Q: What is most distinctive about the site this binder aims for?

A: A cysteine at the head of a glycine-rich loop. The target is the PTS sugar transporter subunit IIB from Lactobacillus, and in this protein family such a cysteine typically carries the phosphate passed along to the sugar.

Q: What are the two chains?

A: The binder is a small helical protein of 73 residues.

Target sequence: MAKVPSVFFICGNGLGSSLACQMEADDAFKEAGIDVNSNHDSISAAPSLNADVIVSASNFKSQFDNTQIDPHTQIVYLDNIVDKEEIKKKVLPIVKQIARK

Starting binder sequence: SSEEMFRKMLAVLESQPGLSPSERRFLERLFERMAEYPEEQIREMLRDLVRDAPNFPSEFKDVFEKVLEELDQ

This is the structural model for those sequences.
């Protein structure tokens, strides 16, 4: 059964940088022909999200380590949050696997 | 106004050298999306972008800083 993965972009306070990452990722999803339910939010909201995937920047890893996240949620860290090739490499395989469920 | 904010952001972007065509188009789209928000929130979004500039291509930092400076006058 096909599923639309839920992906949240969480870099910093969920403002400009999270939106920028989401925009580039959405382009990558469109180029790959995959339907994704994408949103952006703050790290403080992360424990309450029902997300399949959280995408963030590498420098936020320690903050996520100190946050209780649903164990089924997969967290992906990017070094350059608007690098489409990094997004395609690290995020696309995960969302495609989830979509096949 | 949101329209005035967008025009200011675009004017700064157009003056910036060193951006590839794809980078320029991305920043135009980003600023267009940001212009949909209230003016005070646009400033907060820019402050967030400046703070997080190390997570972006190095060319973007000057753009974000100059746009924020223009909007803060």
């Amino acid at each position: 059964m096909a599923k639309v993965p839920s992906v949240f972009f969480i870099c910093g306070n969920g403002l400009g940088s999270s939106l920028a990452c989401q925009m580039e990722a959405d382009d990558a999803f469109k180029e790959a022909g995959i339907d994704v339910n994408s949103n952006h939010d703050s790290i403080s909201a992360a424990p309450s999200l029902n997300a399949d995937v959280i995408v963030s920047a590498s420098n936020f890893k320690s903050q996520f380590d100190n946050t209780q996240i649903d164990p089924h949620t997969q967290i992906v860290y990017l070094d350059n949050i608007v690098d489409k090739e990094e997004i395609k490499k690290k995020v696309l395989p995960i969302v495609k696997q989830i979509a096949r469920k | 106004s949101s329209e005035e904010m967008f025009r200011k952001m675009l004017a700064v972007l157009e003056s910036q050298p060193g951006l590839s065509p794809s980078e320029r188009r991305f920043l135009e789209r980003l600023f267009e999306r940001m212009a949909e928000y209230p003016e005070e929130q646009i400033r907060e979004m820019l402050r967030d972008l400046v703070r997080d500039a190390p997570n972006f291509p190095s060319e973007f930092k000057d753009v974000f800083e100059k746009v924020l400076e223009e909007l803060d006058q």

Q: What does the starting interface look like?

A: The cysteine is C11, and its loop runs through G12, N13 and G14 into a helix starting near L15 and G16. Binder helix 2 (F26, R29, L30, R33) lies along the target's L19, A20, M23, E24 and D27. Binder helix 3 (M45, D48, L49, D52, N55) faces the loop, S17, N59 and I81, and F56 and P57 follow it toward V82.

Q: Is any of this measured?

A: No. The structures and the outcomes are both computed by a model, and nobody knows yet whether any of these designs really binds. Each variant is compared with the parent sequence, meaning the best design so far.

## M45->Q with L71->V

Q: Is pairing M45->Q with L71->V likely to be harmful to binding?

A: No, it is likely beneficial, and both mutations join the parent sequence. M45, on helix 3, packs against the target's L15 and G16; Q45 keeps only G16. Residue 71, on helix 4, has no steady target contact before or after. The contacts don't explain the predicted gain.

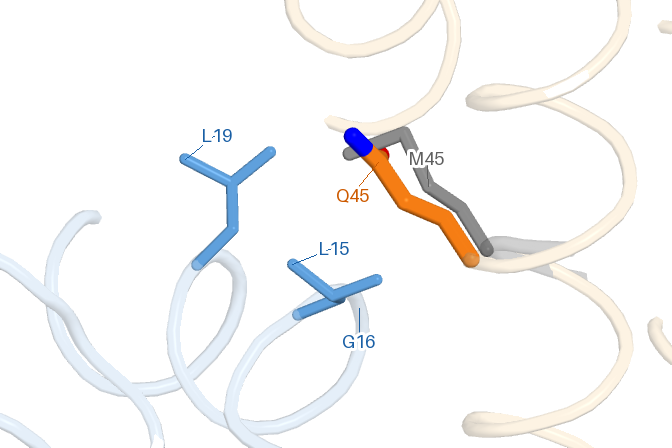
M45->Q near the target's L15, G16 and L19, with the old side chain in gray, the new one in orange and the target's residues in blue. Throughout, dashed lines are the polar contacts of just the one model drawn; the text goes by what most predictions agree on, which may be fewer bonds.

## D48->T with F56->R

Q: Do D48->T and F56->R compromise recognition of the target?

A: Yes, recognition is predicted to be badly compromised, and the parent sequence stays. D48, on helix 3, sits lightly against the target's N13, L15 and G16, while F56, in the loop after it, packs on S17, A20, I81 and V82. With both changed, the model no longer settles on a reliable placement, so no new contacts can be read. Charged arginine is probably a poor substitute for an aromatic ring beside A20, I81 and V82.

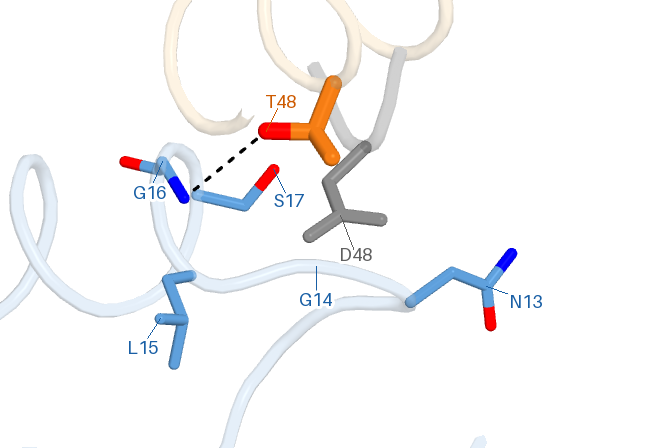
D48->T near the target's N13, G14, L15, G16 and S17.

## R29->I with M34->V

Q: Would R29->I and M34->V tighten or loosen the grip on the target?

A: Loosen it, the model predicts, so neither is kept. R29, on helix 2, packs on the target's M23 and forms a salt bridge with D27. I29 still packs on M23 but carries no charge to pair with D27, which may be the cost. M34 loses its faint touch on L19 as valine, and R33 also lets go of M23.

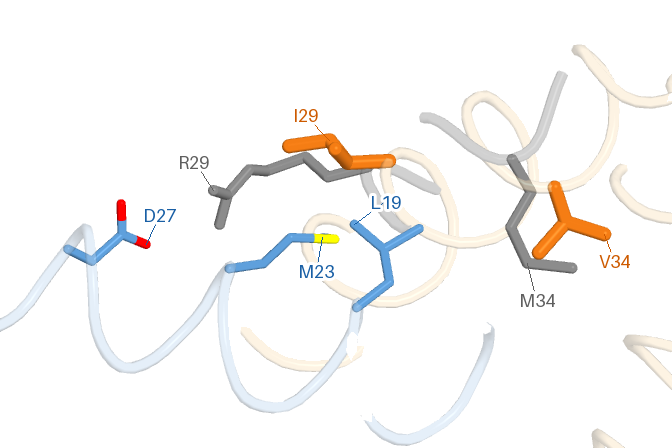
R29->I and M34->V near the target's L19, M23 and D27.

## F26->M with F56->N

Q: Tell me what F26->M and F56->N do to affinity for the target.

A: They lower it sharply, by prediction, and the parent sequence stands. F26, on helix 2, packs on the target's A20, M23, E24 and V82; M26 keeps only E24 and V82. F56 packs on S17, A20, I81 and V82, whereas N56 merely grazes the last two. Losing two aromatic rings from a largely greasy patch is a likely reason, though the pair can't be split.

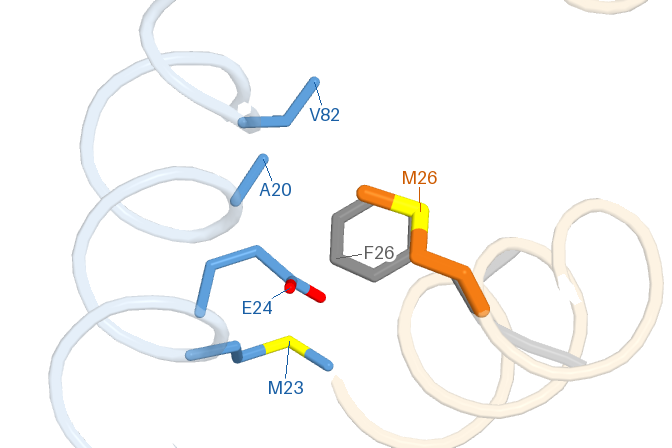
F26->M near the target's A20, M23, E24 and V82.

## R29->K with D48->V

Q: Are R29->K and D48->V likely to be harmful to binding?

A: Yes, likely harmful, and both are dropped. K29 keeps the positive charge but loses the salt bridge with the target's D27 and only skims M23. V48 packs on N13 and G14, where D48 had just light contact, but valine can't hydrogen-bond through its side chain. The lost salt bridge is a plausible cause, as it was with isoleucine at 29.

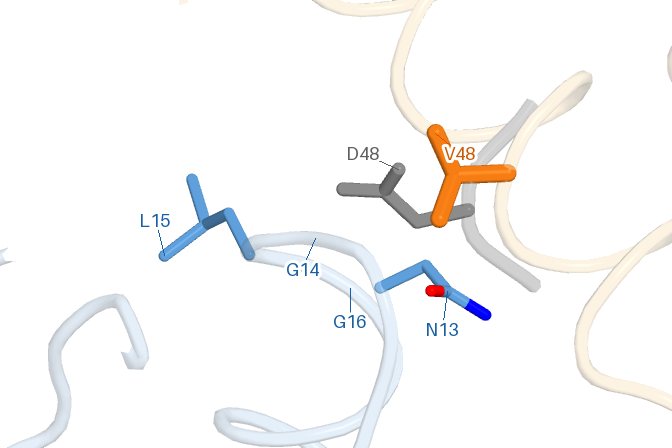
D48->V near the target's N13, G14, L15 and G16.

## R33->F with L49->F

Q: Do R33->F and L49->F compromise recognition of the target?

A: Yes, recognition is predicted to suffer, and the parent sequence is unchanged. R33, on helix 2, packs on the target's L19 and M23; F33 finds no steady contact at all. L49, on helix 3, packs on G16 and S17, and F49 does the same. Nearby, L30 loses L19. The losses lie on helix 2, but the two mutations aren't separated.

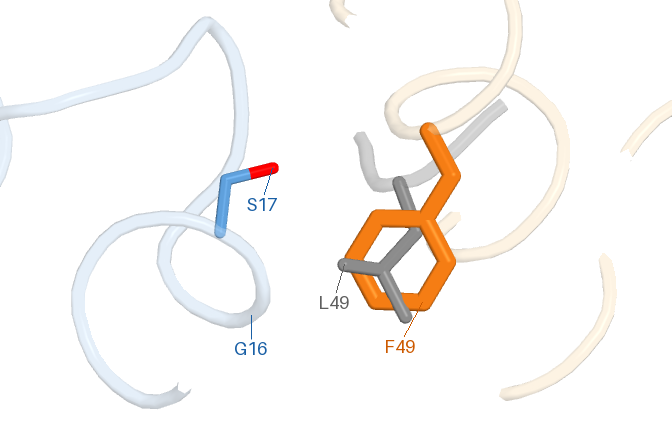
L49->F near the target's G16 and S17.

## D48->S with L49->P

Q: Would D48->S and L49->P tighten or loosen the grip on the target?

A: Loosen it considerably, according to the prediction; neither is carried forward. S48 packs on the target's G14 and hydrogen-bonds to the backbone of G16, and P49 still packs on G16 and S17. The damage shows further along: D52 loses its hydrogen bond and packing with S17, and N55 loses its backbone-to-backbone bond with I81. Proline is a poor fit inside a helix, which may be why.

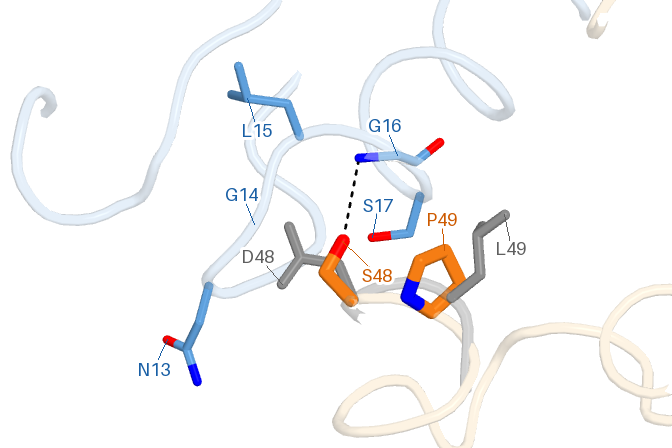
D48->S and L49->P near the target's N13, G14, L15, G16 and S17.

## F26->R with D48->M

Q: Tell me what F26->R and D48->M do to affinity for the target.

A: The model has them lowering it by a wide margin, so the parent sequence stays. R26 gains a salt bridge with the target's E24 but gives up A20, M23 and V82, and sits near K84, which has the same charge. M48 packs on N13 and G14. The new salt bridge evidently doesn't make up for the rest, perhaps because the greasy contacts at 26 are gone.

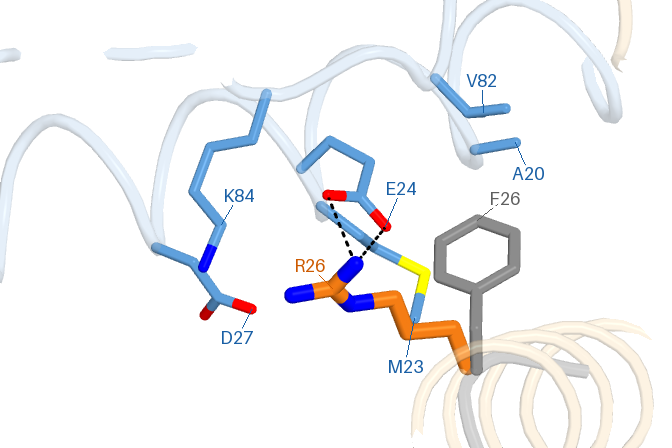
F26->R near the target's A20, M23, E24, D27, V82 and K84.

## D52->Q with N55->K

Q: Are D52->Q and N55->K likely to be harmful to binding?

A: No, likely beneficial, and both enter the parent sequence. D52, on helix 3, bonds to and packs on the target's S17. Q52 packs on G12 and S17 and hydrogen-bonds to N59 and the backbone of C11. N55 bonds to N59 and packs on I81; K55 packs on A57, N59, D79 and I81 and bonds to S58, keeping the backbone-to-backbone bond with I81. D48 also gains bonds to the backbones of N13 and G14. The longer side chains probably reach more of the target.

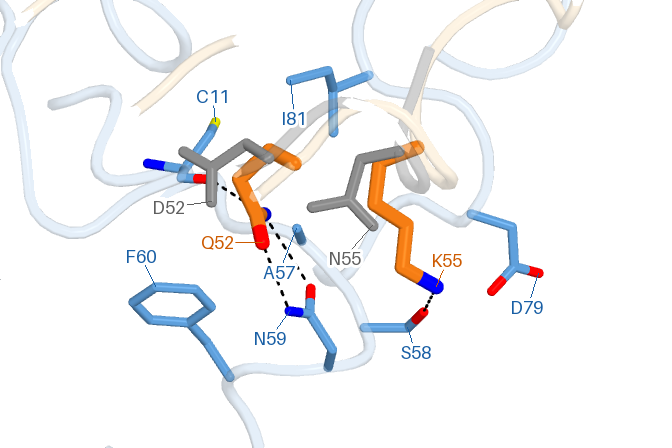
N55->K and D52->Q near the target's C11, A57, S58, N59, F60, D79 and I81.

## R33->F with K55->E

Q: Do R33->F and K55->E compromise recognition of the target?

A: Yes, severely, by prediction, and K55 and R33 remain. R33 packs on the target's L19, and K55 on A57, N59, D79 and I81. The variant has no reliable modelled placement, so its contacts are unknown. A negative charge at 55 would probably sit badly near D79, but phenylalanine at 33 may contribute too.

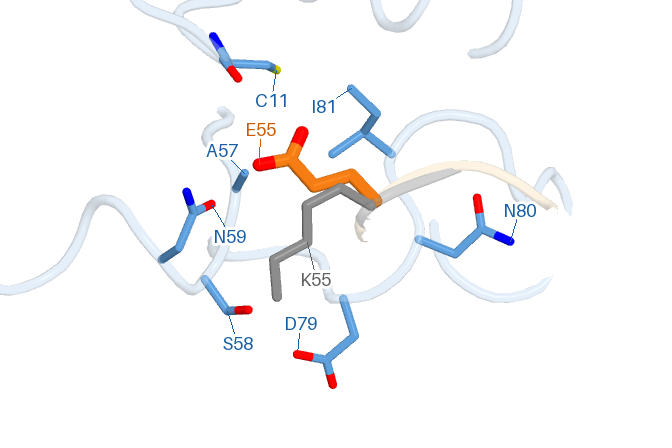
K55->E, laid onto the earlier design's pose, near the target's C11, A57, S58, N59, D79, N80 and I81.

## K55->H with P57->M

Q: Would K55->H and P57->M tighten or loosen the grip on the target?

A: Loosen it markedly, the model expects, and the parent sequence holds. H55 only brushes the target's N59, losing the bonds to S58 and I81. M57, in the loop, packs on V82 just as P57 does. D48 also loses its bonds to the backbones of N13 and G14. Histidine's shorter reach is a possible reason.

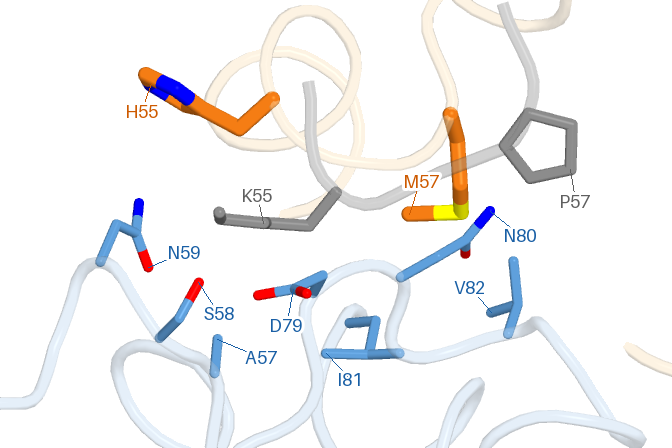
K55->H and P57->M near the target's A57, S58, N59, D79, N80, I81 and V82.

## L30->F with Y37->M

Q: Tell me what L30->F and Y37->M do to affinity for the target.

A: They lower it greatly, in the model's view, and are left out. L30, on helix 2, packs on the target's L19, A20 and M23; F30 keeps all three and adds G16. Y37, in a loop, loses only a faint touch on H40. The losses are at D48, which gives up bonds to the backbones of N13 and S17. Perhaps the larger ring crowds the interface, but the contacts don't settle it.

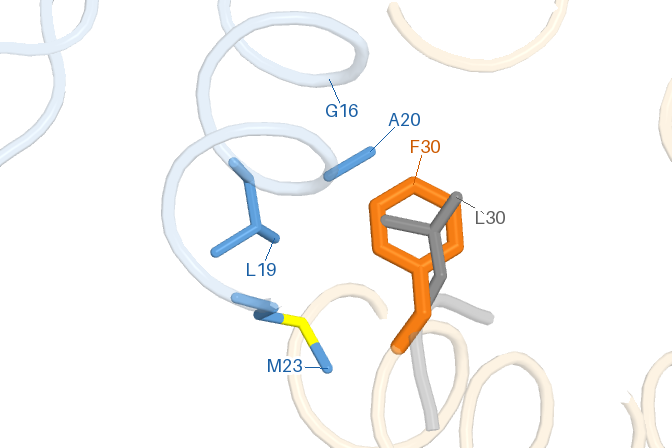
L30->F near the target's G16, L19, A20 and M23.

## L30->Q with R33->T

Q: Are L30->Q and R33->T likely to be harmful to binding?

A: Yes, likely very harmful, so L30 and R33 stay. L30 packs on the target's L19, A20 and M23, and R33 on L19. The model can't place this variant with confidence, leaving no contacts to compare. Polar glutamine is probably a poor match for the greasy surface that L30 covers.

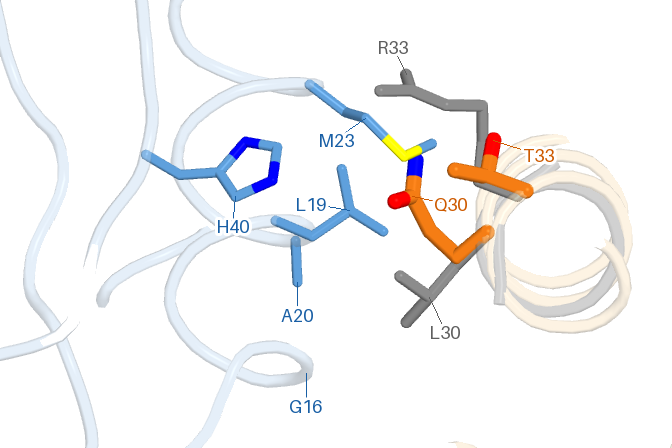
L30->Q and R33->T, laid onto the earlier design's pose, near the target's G16, L19, A20, M23 and H40.

## F26->V with Y37->L

Q: Do F26->V and Y37->L compromise recognition of the target?

A: Yes, recognition is predicted to be heavily compromised, and nothing changes in the parent sequence. F26 packs on the target's A20, M23 and V82; V26 touches none of these and packs on E24 instead. L37 drops the faint touch on H40. Valine is probably too small to fill the space of the ring.

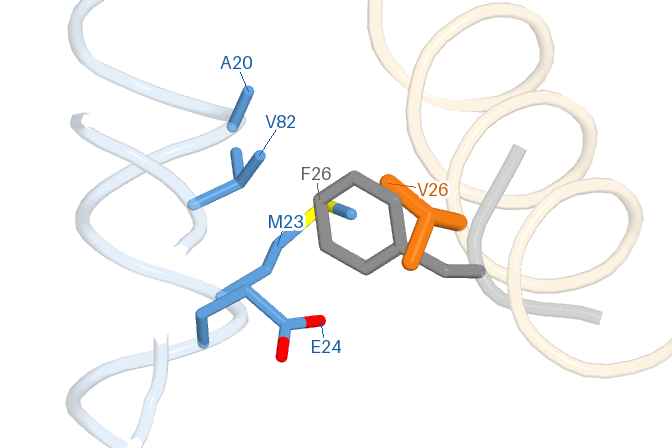
F26->V near the target's A20, M23, E24 and V82.

## R29->I with L49->M

Q: Would R29->I and L49->M tighten or loosen the grip on the target?

A: Loosen it substantially, by prediction, so both are discarded. I29 again packs on the target's M23 without the salt bridge to D27. M49 keeps G16 but loses S17. The missing charge pair is a likely contributor, though L49->M may share the blame.

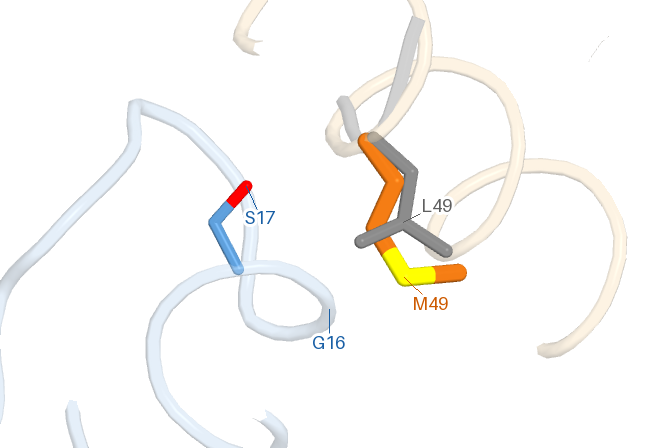
L49->M near the target's G16 and S17.

## Y37->Q with Q45->M

Q: Tell me what Y37->Q and Q45->M do to affinity for the target.

A: They raise it, the model predicts, and both join the parent sequence. Q37 has no steady contact, where Y37 only brushed the target's H40. Position 45 returns to its starting residue: Q45 packs on G16 alone, while M45 packs on L15, G16 and L19. That added greasy contact may help here, yet M45->Q was part of an earlier gain, so the surroundings or the partner mutation may matter.

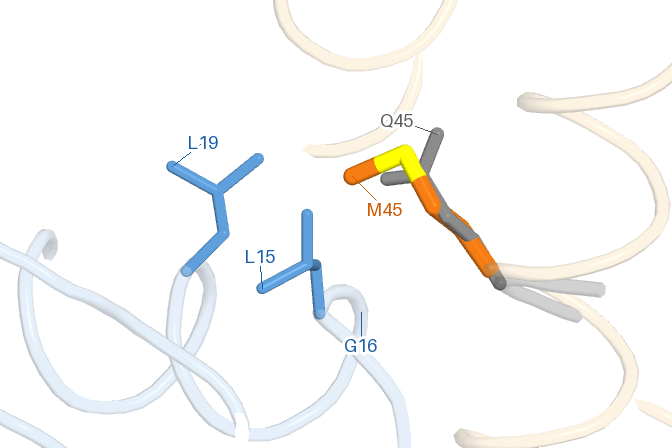
Q45->M near the target's L15, G16 and L19.

## L49->P with Q52->E

Q: Are L49->P and Q52->E likely to be harmful to binding?

A: Yes, likely very harmful, and neither is kept. P49 still packs on the target's G16. E52 only grazes N13 and S17, losing the hydrogen bonds to N59 and the backbone of C11. K55 loses its backbone bond with I81, much as N55 did in the other variant with P49. Proline's poor fit in a helix is again a reasonable suspect.

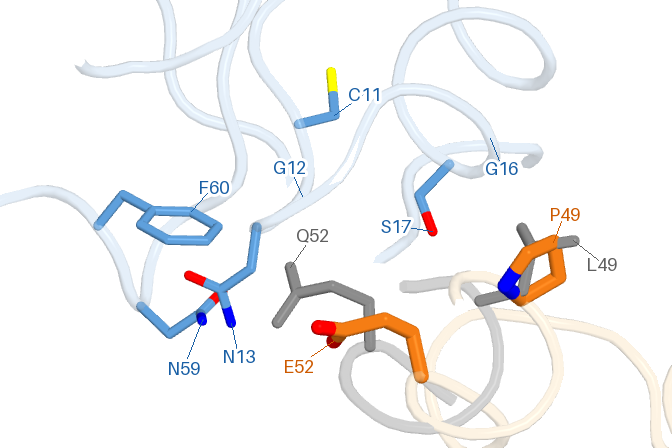
Q52->E and L49->P near the target's C11, G12, N13, G16, S17, N59 and F60.

## R33->E with P57->D

Q: Do R33->E and P57->D compromise recognition of the target?

A: Yes, to a large degree by prediction, and the parent sequence survives. E33 keeps the target's L19 but loses M23. D57 has no steady contact, where P57 packs on V82. K55 also loses I81, and F56 loses A20. A charged aspartate is probably a poor partner for greasy V82.

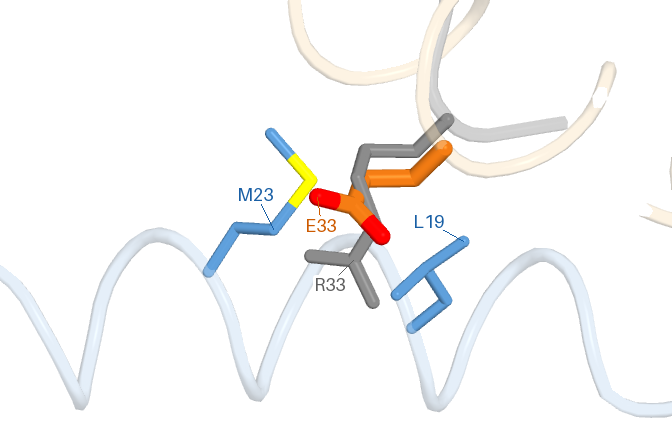
R33->E near the target's L19 and M23.

## R51->H with F56->V

Q: Would R51->H and F56->V tighten or loosen the grip on the target?

A: Loosen it strongly, the model predicts, and both are rejected. R51, on helix 3, barely meets the target's N13, and H51 doesn't meet it steadily. F56 packs on S17, A20, I81 and V82; V56 keeps only I81, although the binder's own F60 picks up V82. Valine is probably too small to cover what the ring covers.

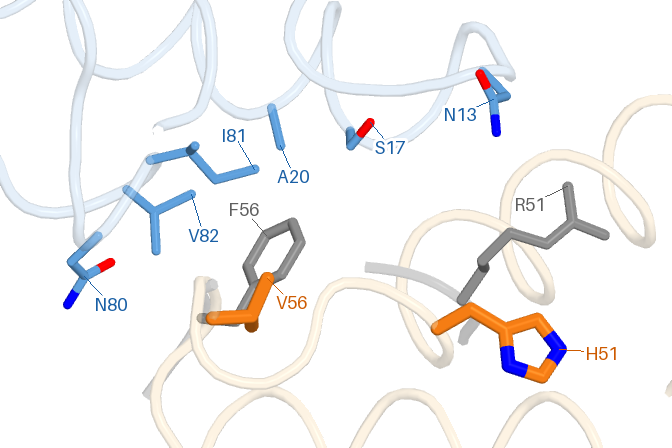
F56->V and R51->H near the target's N13, S17, A20, N80, I81 and V82.

## The design that results

Q: Which design is predicted best?

A: The variant that brings in Y37->Q and Q45->M. It differs from the start by Y37->Q, D52->Q, N55->K and L71->V, with M45 restored, and is predicted to be far better than the start.

Final binder sequence: SSEEMFRKMLAVLESQPGLSPSERRFLERLFERMAEQPEEQIREMLRDLVRQAPKFPSEFKDVFEKVLEEVDQ

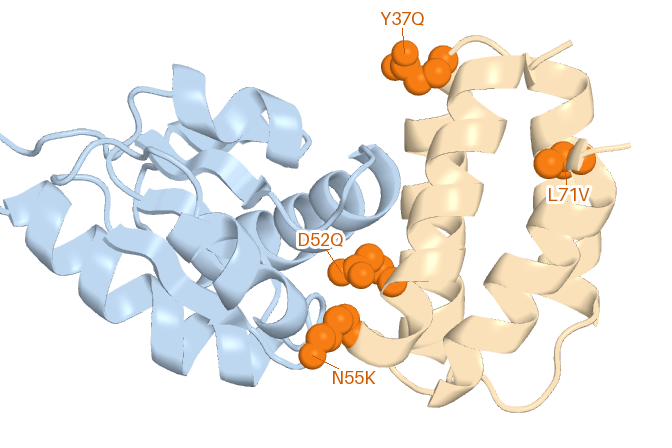
The whole final complex, with the target in pale blue, the binder in pale orange and the side chains that differ from the start as orange spheres.

## What this target wants from a binder

Q: Which binder positions carry the interface, and what does each need?

A: Every variant changes two positions, so these lessons are what the predictions favor, not proof for any single residue. Along the target's A20, M23 and V82, they favor large aromatic rings at 26 and 56, leucine at 30 and proline at 57. Arginine at 29 pairs with D27, and lysine doesn't replace it. Arginine is also favored at 33.

Facing the loop, aspartate at 48 bonds to the backbones of N13, G14, G16 and S17, and no replacement appears in an improved design. Glutamine at 52 reaches C11 and N59, and lysine at 55 reaches S58 while its backbone pairs with I81. Position 45 is less clear, since both glutamine and methionine appear in gains.

Q: What is best avoided?

A: The predictions speak against polar, charged or undersized side chains at 26 and 56, loss of the charge pair at 29, and acidic residues at 52 and 55. They also disfavor proline at 49, where phenylalanine and methionine fare poorly too, though always alongside another mutation.